# Designing a nanobody against the transcriptional repressor SdpR

Target, SdpR: MHALDVLGDPVRRRTLELLAEGERSSGEVSSVIRAEFGISQPAVSQHLRVLREAGFASVRAEGTRRLYAVEAAPLREVDRWLDRFRGFWEQRLDALGTELARGKRQRRLDQGRGGDSQKPTEKPKNGTDTS

Starting nanobody, numbered sequentially and not by an antibody scheme: QVQLVESGGGSVQAGGSLRLSCAASGYTSGIYAYGWFRQAPGKEREGVAALDTDTGLLYYADSVKGRFTVSLDNAKNTVYLQMNSLKPEDTALYYCAAATFTPDDQFDPDEYDYWGQGTQVTVSA

Predicted complex (target, then binder):
Amino acid sequence: MHALDVLGDPVRRRTLELLAEGERSSGEVSSVIRAEFGISQPAVSQHLRVLREAGFASVRAEGTRRLYAVEAAPLREVDRWLDRFRGFWEQRLDALGTELARGKRQRRLDQGRGGDSQKPTEKPKNGTDTS
Amino acid sequence: QVQLVESGGGSVQAGGSLRLSCAASGYTSGIYAYGWFRQAPGKEREGVAALDTDTGLLYYADSVKGRFTVSLDNAKNTVYLQMNSLKPEDTALYYCAAATFTPDDQFDPDEYDYWGQGTQVTVSA
Repeated sequence: MHALDVLGDPVRRRTLELLAEGERSSGEVSSVIRAEFGISQPAVSQHLRVLREAGFASVRAEGTRRLYAVEAAPLREVDRWLDRFRGFWEQRLDALGTELARGKRQRRLDQGRGGDSQKPTEKPKNGTDTS
Repeated sequence: QVQLVESGGGSVQAGGSLRLSCAASGYTSGIYAYGWFRQAPGKEREGVAALDTDTGLLYYADSVKGRFTVSLDNAKNTVYLQMNSLKPEDTALYYCAAATFTPDDQFDPDEYDYWGQGTQVTVSA
């Protein structure tokens, strides 16, 4: 099952949010999910199984209890997939940042363009977008 | 609708071994845990060993760790409890149980939906 198919379910997304706050027992997850969604205990168990089998959650025994934790690896895959689209807004943000830097550099140089780095390489007022 | 039938109980001297079997039939694909419980006369039913069917995680009561082993044969839908180095304190009626959801506490009998009839284990000094 593709990571996005797993995350397409609102119960599974909410379950991962709970686990991101810290490890939870199956009873702790079941209590919250049943209250919020009105589904049965076997249905919660099935969602937890899907999350574990897809690698979004890991399980360990602690005494007589079963503890779940969120796993980052499939979330990193989703994040990597999103990288294909970040350019639509990051390019716009980068372009704005570049224009601000270019304007500062232009005022400092005042004559034609200087070939300097990301921020003009030297000076303070256009001091460098060390900031 | 799951039926559980235990077998393998009996009498043995201290230090001996027994293997209990629990044959599960019916809708076993919906089972999330199998548990072995025991009850000695005058005592409450207590968890002995449990098996998580999803992950294979195993749980044992402190009193039996290192002596008892629980296992599942998926092909036969049969749960086993291998009991080694038996002590008189292990004398009890042993029950197999199955849960239709993931138990929060593997040794809470209230979280198990199906129960076998029990098989007697008697360990003489």

All structures and binding outcomes here are computed predictions, untested by experiment.

## CDR1 and CDR2 beside the target's arginines

Judge the Y32L, D54T candidate: does predicted binding drop? Yes, sharply, so the starting design remains the baseline. Binder Tyr32 rests against target Ser45 and Arg49, while binder Asp54 forms salt bridges with target Arg49, Arg52 and Arg66. The candidate cannot be placed reliably on SdpR, so its new contacts are unknown. Losing the ring, the charge or both could be responsible.

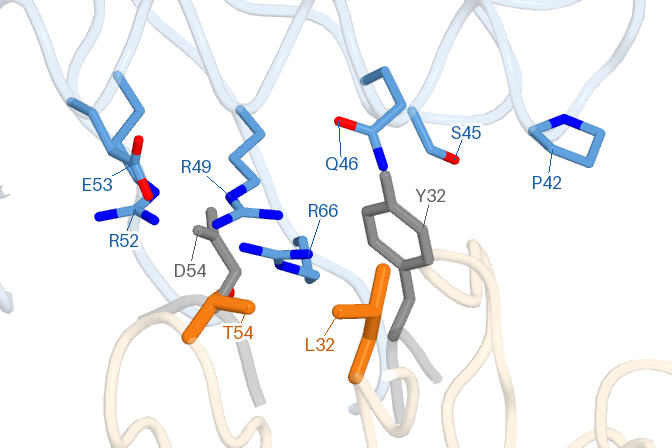
D54T and Y32L near target Ser45, Arg49, Arg52 and Arg66, with old side chains gray, new ones orange and target residues blue. Throughout, dashed lines are the polar contacts of just the one model drawn; the text follows the consensus of the predictions, so the two can differ.

## The acidic residues of CDR2 and CDR3

What's the verdict on D54Y with D104N? Unfavorable: much weaker predicted binding. In the baseline, binder Asp104 hydrogen-bonds to target Ser25 and the Gly27 backbone, and pairs with target Arg65. Both replacements remove a negative charge facing arginine, which may explain why no convincing complex emerges.

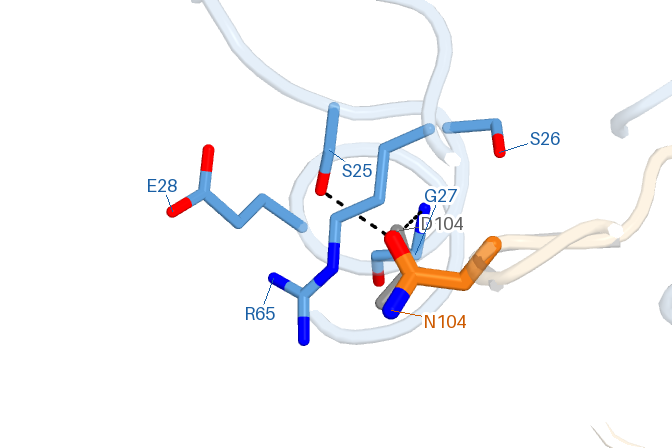
D104N beside target Ser25, Gly27 and Arg65.

Does D105Q give better predicted affinity than the baseline has? No, poorer affinity. Like the aspartate, binder Gln105 hydrogen-bonds to target Thr64, and it adds contact with target Arg65. However, binder Asp54 and Leu57 lose their packing against target Arg52 and Val59, respectively. The longer, neutral side chain may shift the fit or lessen attraction to this basic surface.

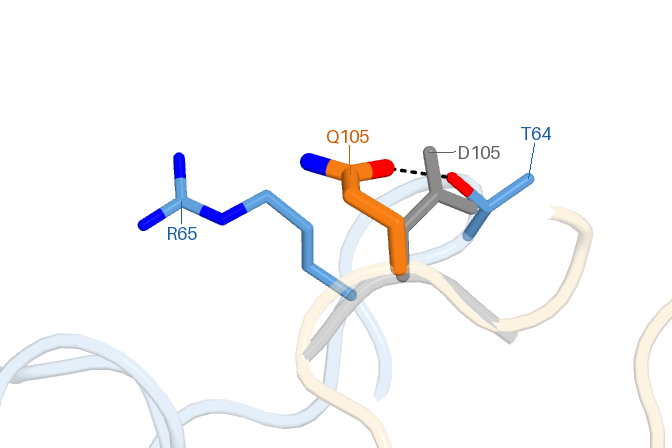
D105Q beside target Thr64 and Arg65.

Suppose D54A and T102L are present. Is the nanobody predicted to become a poorer binder? Yes, a far poorer one, with no dependable bound arrangement. Alanine cannot make the salt bridges of binder Asp54. Leucine lacks the hydroxyl through which binder Thr102 bonds to target Ser45 and Arg66. The two effects cannot be separated here.

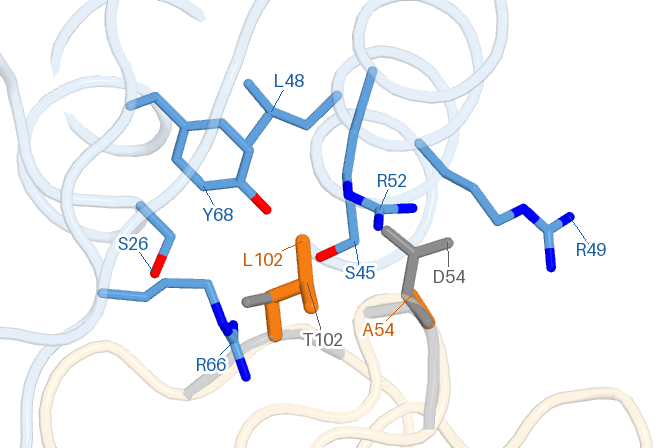
T102L and D54A among target Ser45, Arg49, Arg52 and Arg66.

Does predicted binding survive D54M, Y59H and F101L intact? No, it weakens greatly. In the baseline, binder Tyr59 lies against target Ala61 and Thr64, and binder Phe101 against target Gln41 and Pro42. This candidate shrinks both side chains and removes the charge at binder position 54. Its placement is too uncertain to reveal new contacts.

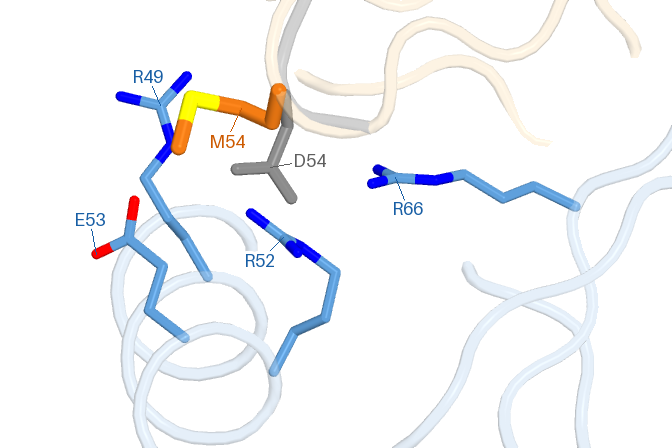
D54M, laid onto the earlier design's pose, near target Arg49, Arg52, Glu53 and Arg66.

Is the D54N, Y59F, D104E candidate a stronger or weaker binder than the baseline? Much weaker in the prediction, again without a trustworthy complex. Asparagine keeps roughly the shape of binder Asp54 but not its charge, while the other replacements remove a hydroxyl and lengthen an acid. Every candidate lacking Asp54 has fared badly, suggesting that its charge matters, although none changes it alone.

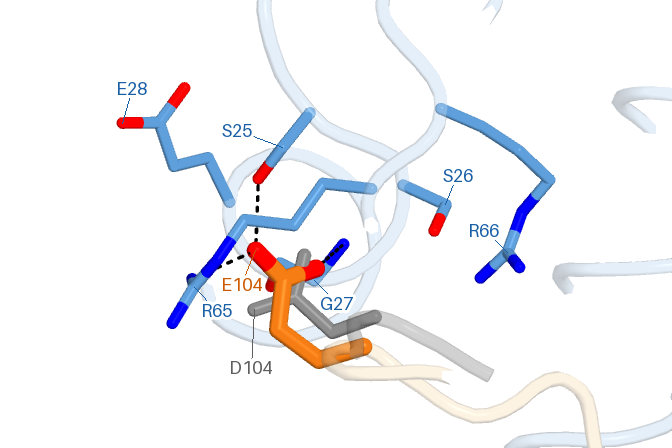
D104E near target Ser25, Gly27, Glu28 and Arg65.

## CDR3 from target Gln41 to Arg66

Judge the F101Y, T102M candidate: does predicted binding drop? No, it climbs, and this becomes the baseline. Binder Tyr101 keeps the contacts with target Gln41 and Pro42. Binder Met102 gives up threonine's side-chain hydrogen bonds, yet still touches target Ser26 and Arg66 and keeps its backbone bond to target Ser45. The threonine hydroxyl thus appears dispensable, but the contacts do not explain the gain.

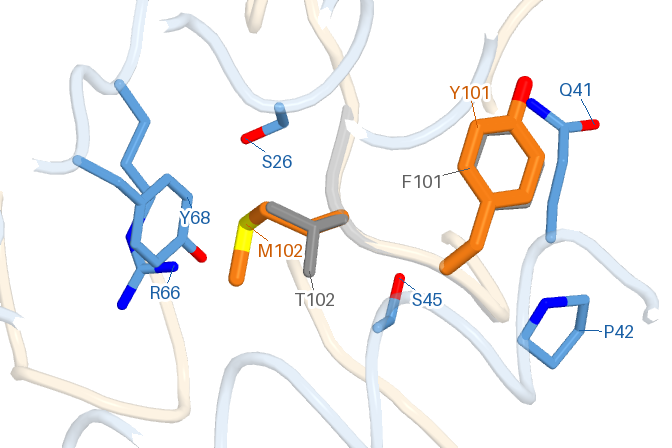
T102M and F101Y with target Ser26, Gln41, Pro42, Ser45 and Arg66.

What's the verdict on Q106D? Favorable: stronger predicted binding, so it joins the baseline. Binder Asp106 preserves the backbone-to-backbone hydrogen bond with target Thr64 and trades glutamine's packing there for a salt bridge to target Arg66. Binder Asp54 loses its own bridge to that arginine, while binder Tyr59 gains packing against target Arg65 and a bond to its backbone. This lone replacement earns the credit, probably through the new charge pair and the adjustments around it.

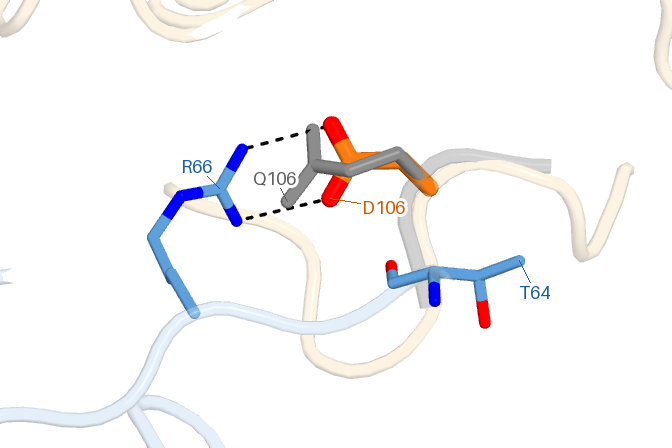
Q106D beside target Thr64 and Arg66.

## Aromatic contacts with the target's helix and strands

Do Y32F, M102Q and F107Y give better predicted affinity than the baseline has? No, poorer affinity. In the baseline, binder Met102 now nestles against target Ser45, Leu48 and Tyr68. Glutamine hydrogen-bonds to that tyrosine and touches target Arg66, but leaves the leucine. Binder Phe32 loses tyrosine's bond to the target Gln46 backbone, and binder residue 107 stays against target Thr64. Lost nonpolar contact is a plausible cause, though it is not isolated.

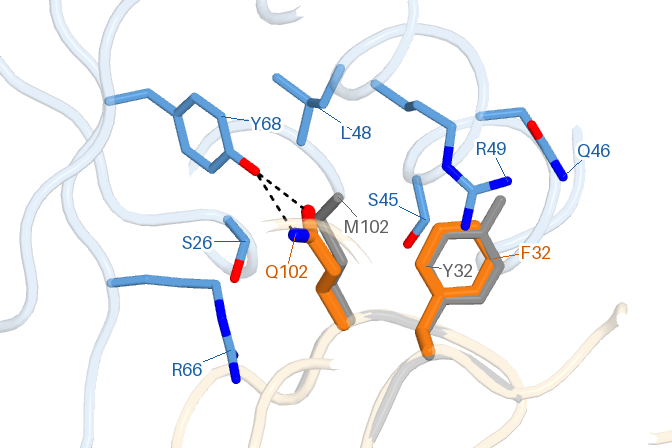
M102Q and Y32F near target Ser45, Gln46, Leu48 and Tyr68.

Suppose Y32W, Y59F and P103I are present. Is a poorer binder expected? Yes, a much poorer one. Binder Trp32 touches target Ser45 but loses tyrosine's contacts with target Gln46 and Arg49. Binder Phe59 keeps its packing but cannot hydrogen-bond to the target Arg65 backbone. Binder Ile103 retains proline's backbone bonds to target Ser26 and Arg66. An oversized ring, a missing hydroxyl or a less rigid loop could each contribute.

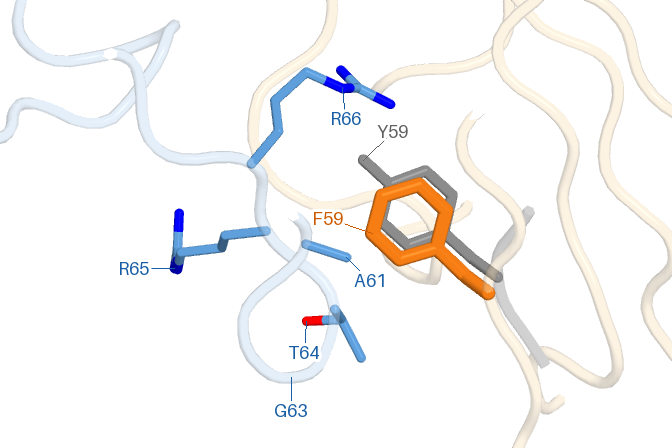
Y59F beside target Ala61, Thr64, Arg65 and Arg66.

## Charges along the target's strands

Does predicted binding survive Y32L, L57D and D104N intact? No, it weakens severely, leaving no credible complex. Binder Leu57 normally covers target Val59, Arg60 and Ala61, a partly nonpolar patch where aspartate may pay a price for shedding water. Y32L and D104N have each appeared in another unsuccessful combination, so the blame cannot be assigned.

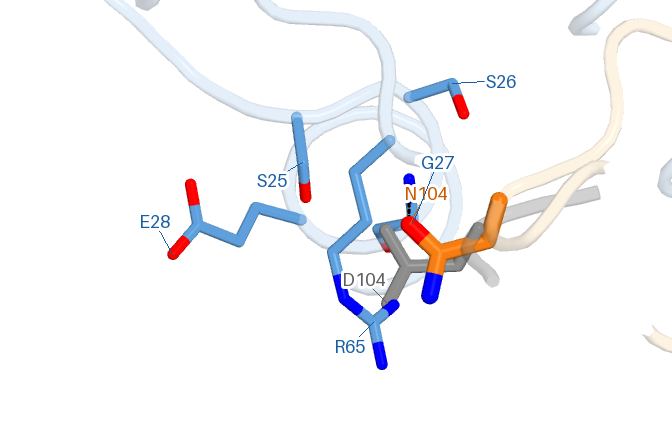
D104N near target Ser25, Ser26, Gly27 and Arg65.

Is the D52E, D104E, D106R candidate stronger or weaker than the baseline? Far weaker by prediction, and its position on SdpR is unresolved. Binder Asp52 and Asp106 both form salt bridges with target Arg66 in the baseline. D106R would confront that arginine with another positive charge, while the longer glutamates may overshoot contacts that aspartate fits.

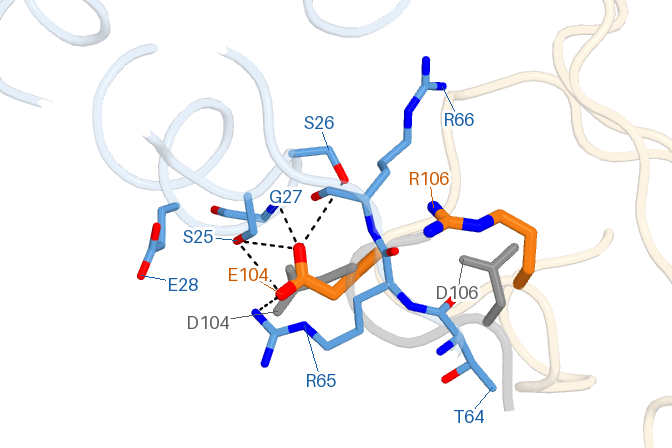
D104E and D106R near target Ser25, Thr64, Arg65 and Arg66.

## Rings around target Pro42 and Ser45

Judge the Y32F, A99S, M102Y candidate: does predicted binding drop? No, it climbs, and all three replacements enter the baseline. Binder Tyr102 keeps methionine's contacts with target Ser45 and Leu48, and lies against target Arg66 in place of Tyr68. Binder Phe32 sits along target Ser45, Gln46 and Arg49 without tyrosine's hydrogen bond. Binder residue 99 makes no lasting target contact before or after. The gain comes even as binder Asp54 loses its bonds to target Arg52. Since Y32F also occurs in a losing candidate, the broad ring of Tyr102 is a tempting but unproven explanation.

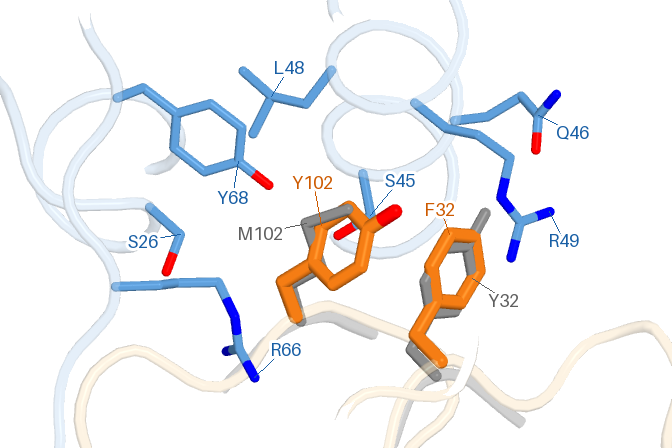
M102Y and Y32F among target Ser45, Gln46, Leu48, Arg49 and Arg66.

What's the verdict on F32Y with Y59D? Unfavorable: weaker predicted binding. Binder Tyr32 regains its bond to the target Gln46 backbone. Binder Asp59, however, only grazes SdpR, forfeiting tyrosine's hold on target Ala61, Thr64 and Arg65. The bridge from binder Asp52 to target Arg66 also disappears. An extra acid seems a poor substitute for a well-seated ring, even near arginines.

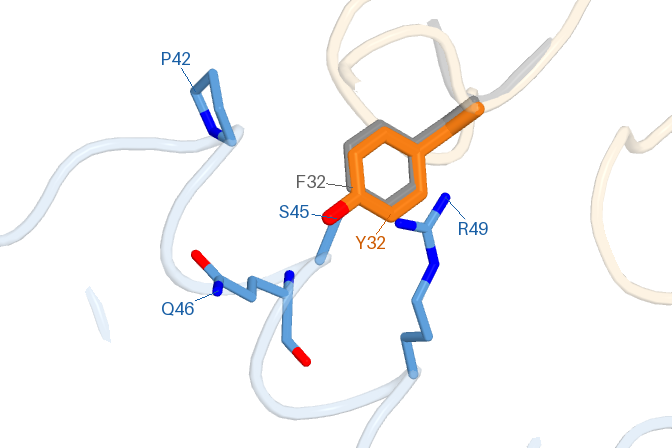
F32Y beside target Pro42, Ser45, Gln46 and Arg49.

Do Y101T and F107G give better predicted affinity than the baseline has? No, far poorer affinity. Binder Thr101 still reaches target Gln41 and Pro42, but binder Gly107 loses phenylalanine's contact with target Thr64. Binder Tyr59 also comes away from target Ala61 and Arg65. The removed rings may help shape CDR3 and seat its neighbors, a role that flexible glycine would fill poorly.

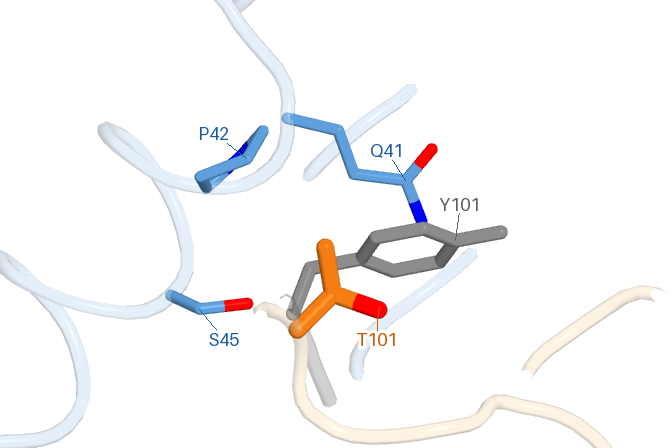
Y101T beside target Gln41, Pro42 and Ser45.

## CDR2 near target Arg49 and Arg52

Suppose T55E is present. Is a poorer binder expected? No, one about as good as before, and the baseline keeps threonine. Binder Glu55 retains the packing against target Arg52 and Val59, adding salt bridges to target Arg52 and Arg66 and a hydrogen bond to target Tyr68. Meanwhile, binder Tyr101 loses contact with target Pro42. The cost of dehydrating and immobilizing a long charged side chain may cancel the new bonds.

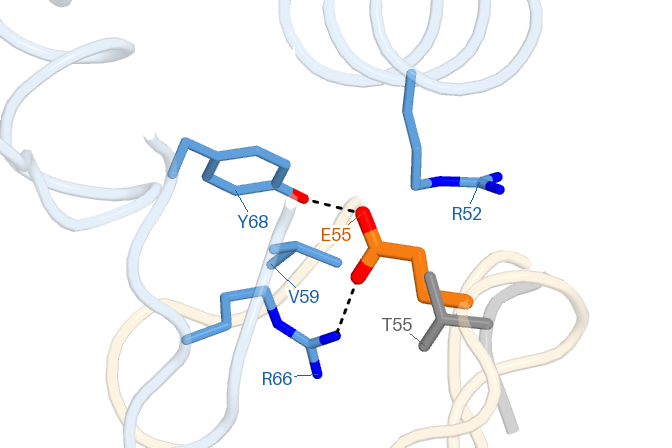
T55E among target Arg52, Val59, Arg66 and Tyr68.

Does predicted binding survive F32N, T53N and Y59G intact? No, it weakens greatly. Binder Asn32 merely brushes the target helix that phenylalanine covers, and binder Gly59 abandons target Ala61, Thr64 and Arg65. Binder residue 53 has only a glancing contact with target Arg49 either way. Removing the aromatic surfaces is the likeliest explanation.

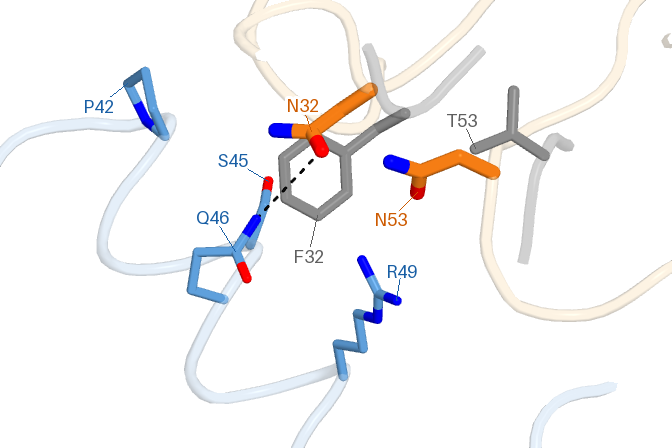
F32N and T53N near target Pro42, Ser45, Gln46 and Arg49.

## The whole interface

The best design carries Y32F, A99S, F101Y, T102Y and Q106D. Its interface is modelled with confidence, and its predicted binding is far better than the starting nanobody's.

Its sequence: QVQLVESGGGSVQAGGSLRLSCAASGYTSGIFAYGWFRQAPGKEREGVAALDTDTGLLYYADSVKGRFTVSLDNAKNTVYLQMNSLKPEDTALYYCAASTYYPDDDFDPDEYDYWGQGTQVTVSA

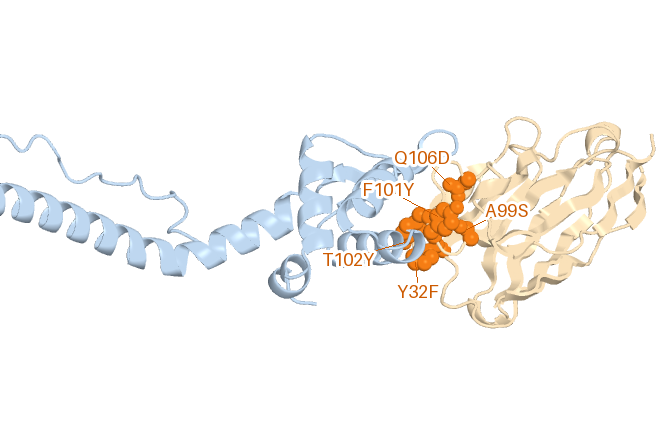
The final complex, with SdpR pale blue, the nanobody pale orange and side chains that differ from the start as orange spheres.

The predictions favor short acids facing SdpR's arginines: binder Asp54 at target Arg49, binder Asp104 at target Arg65, and binder Asp52 and Asp106 at target Arg66. Single replacements support aspartate over glutamine at binder positions 105 and 106, while most other preferences are inferred from combinations.

Around those charges, they favor broad packing surfaces. Binder Phe32, Tyr101 and Tyr102 cover the target helix from Gln41 to Arg49. Binder Leu57, Tyr59 and Phe107 cover the target stretch from Val59 to Arg65, and binder Pro103 supplies backbone hydrogen bonds to target Ser26 and Arg66.

The predictions argue against neutralizing binder Asp54 or Asp104, placing a positive charge at binder position 106, or exchanging the interface rings for small side chains. Nor do they reward acids everywhere: glutamate at binder position 55 brings no clear gain, and candidates with aspartate in place of binder Leu57 or Tyr59 fare worse.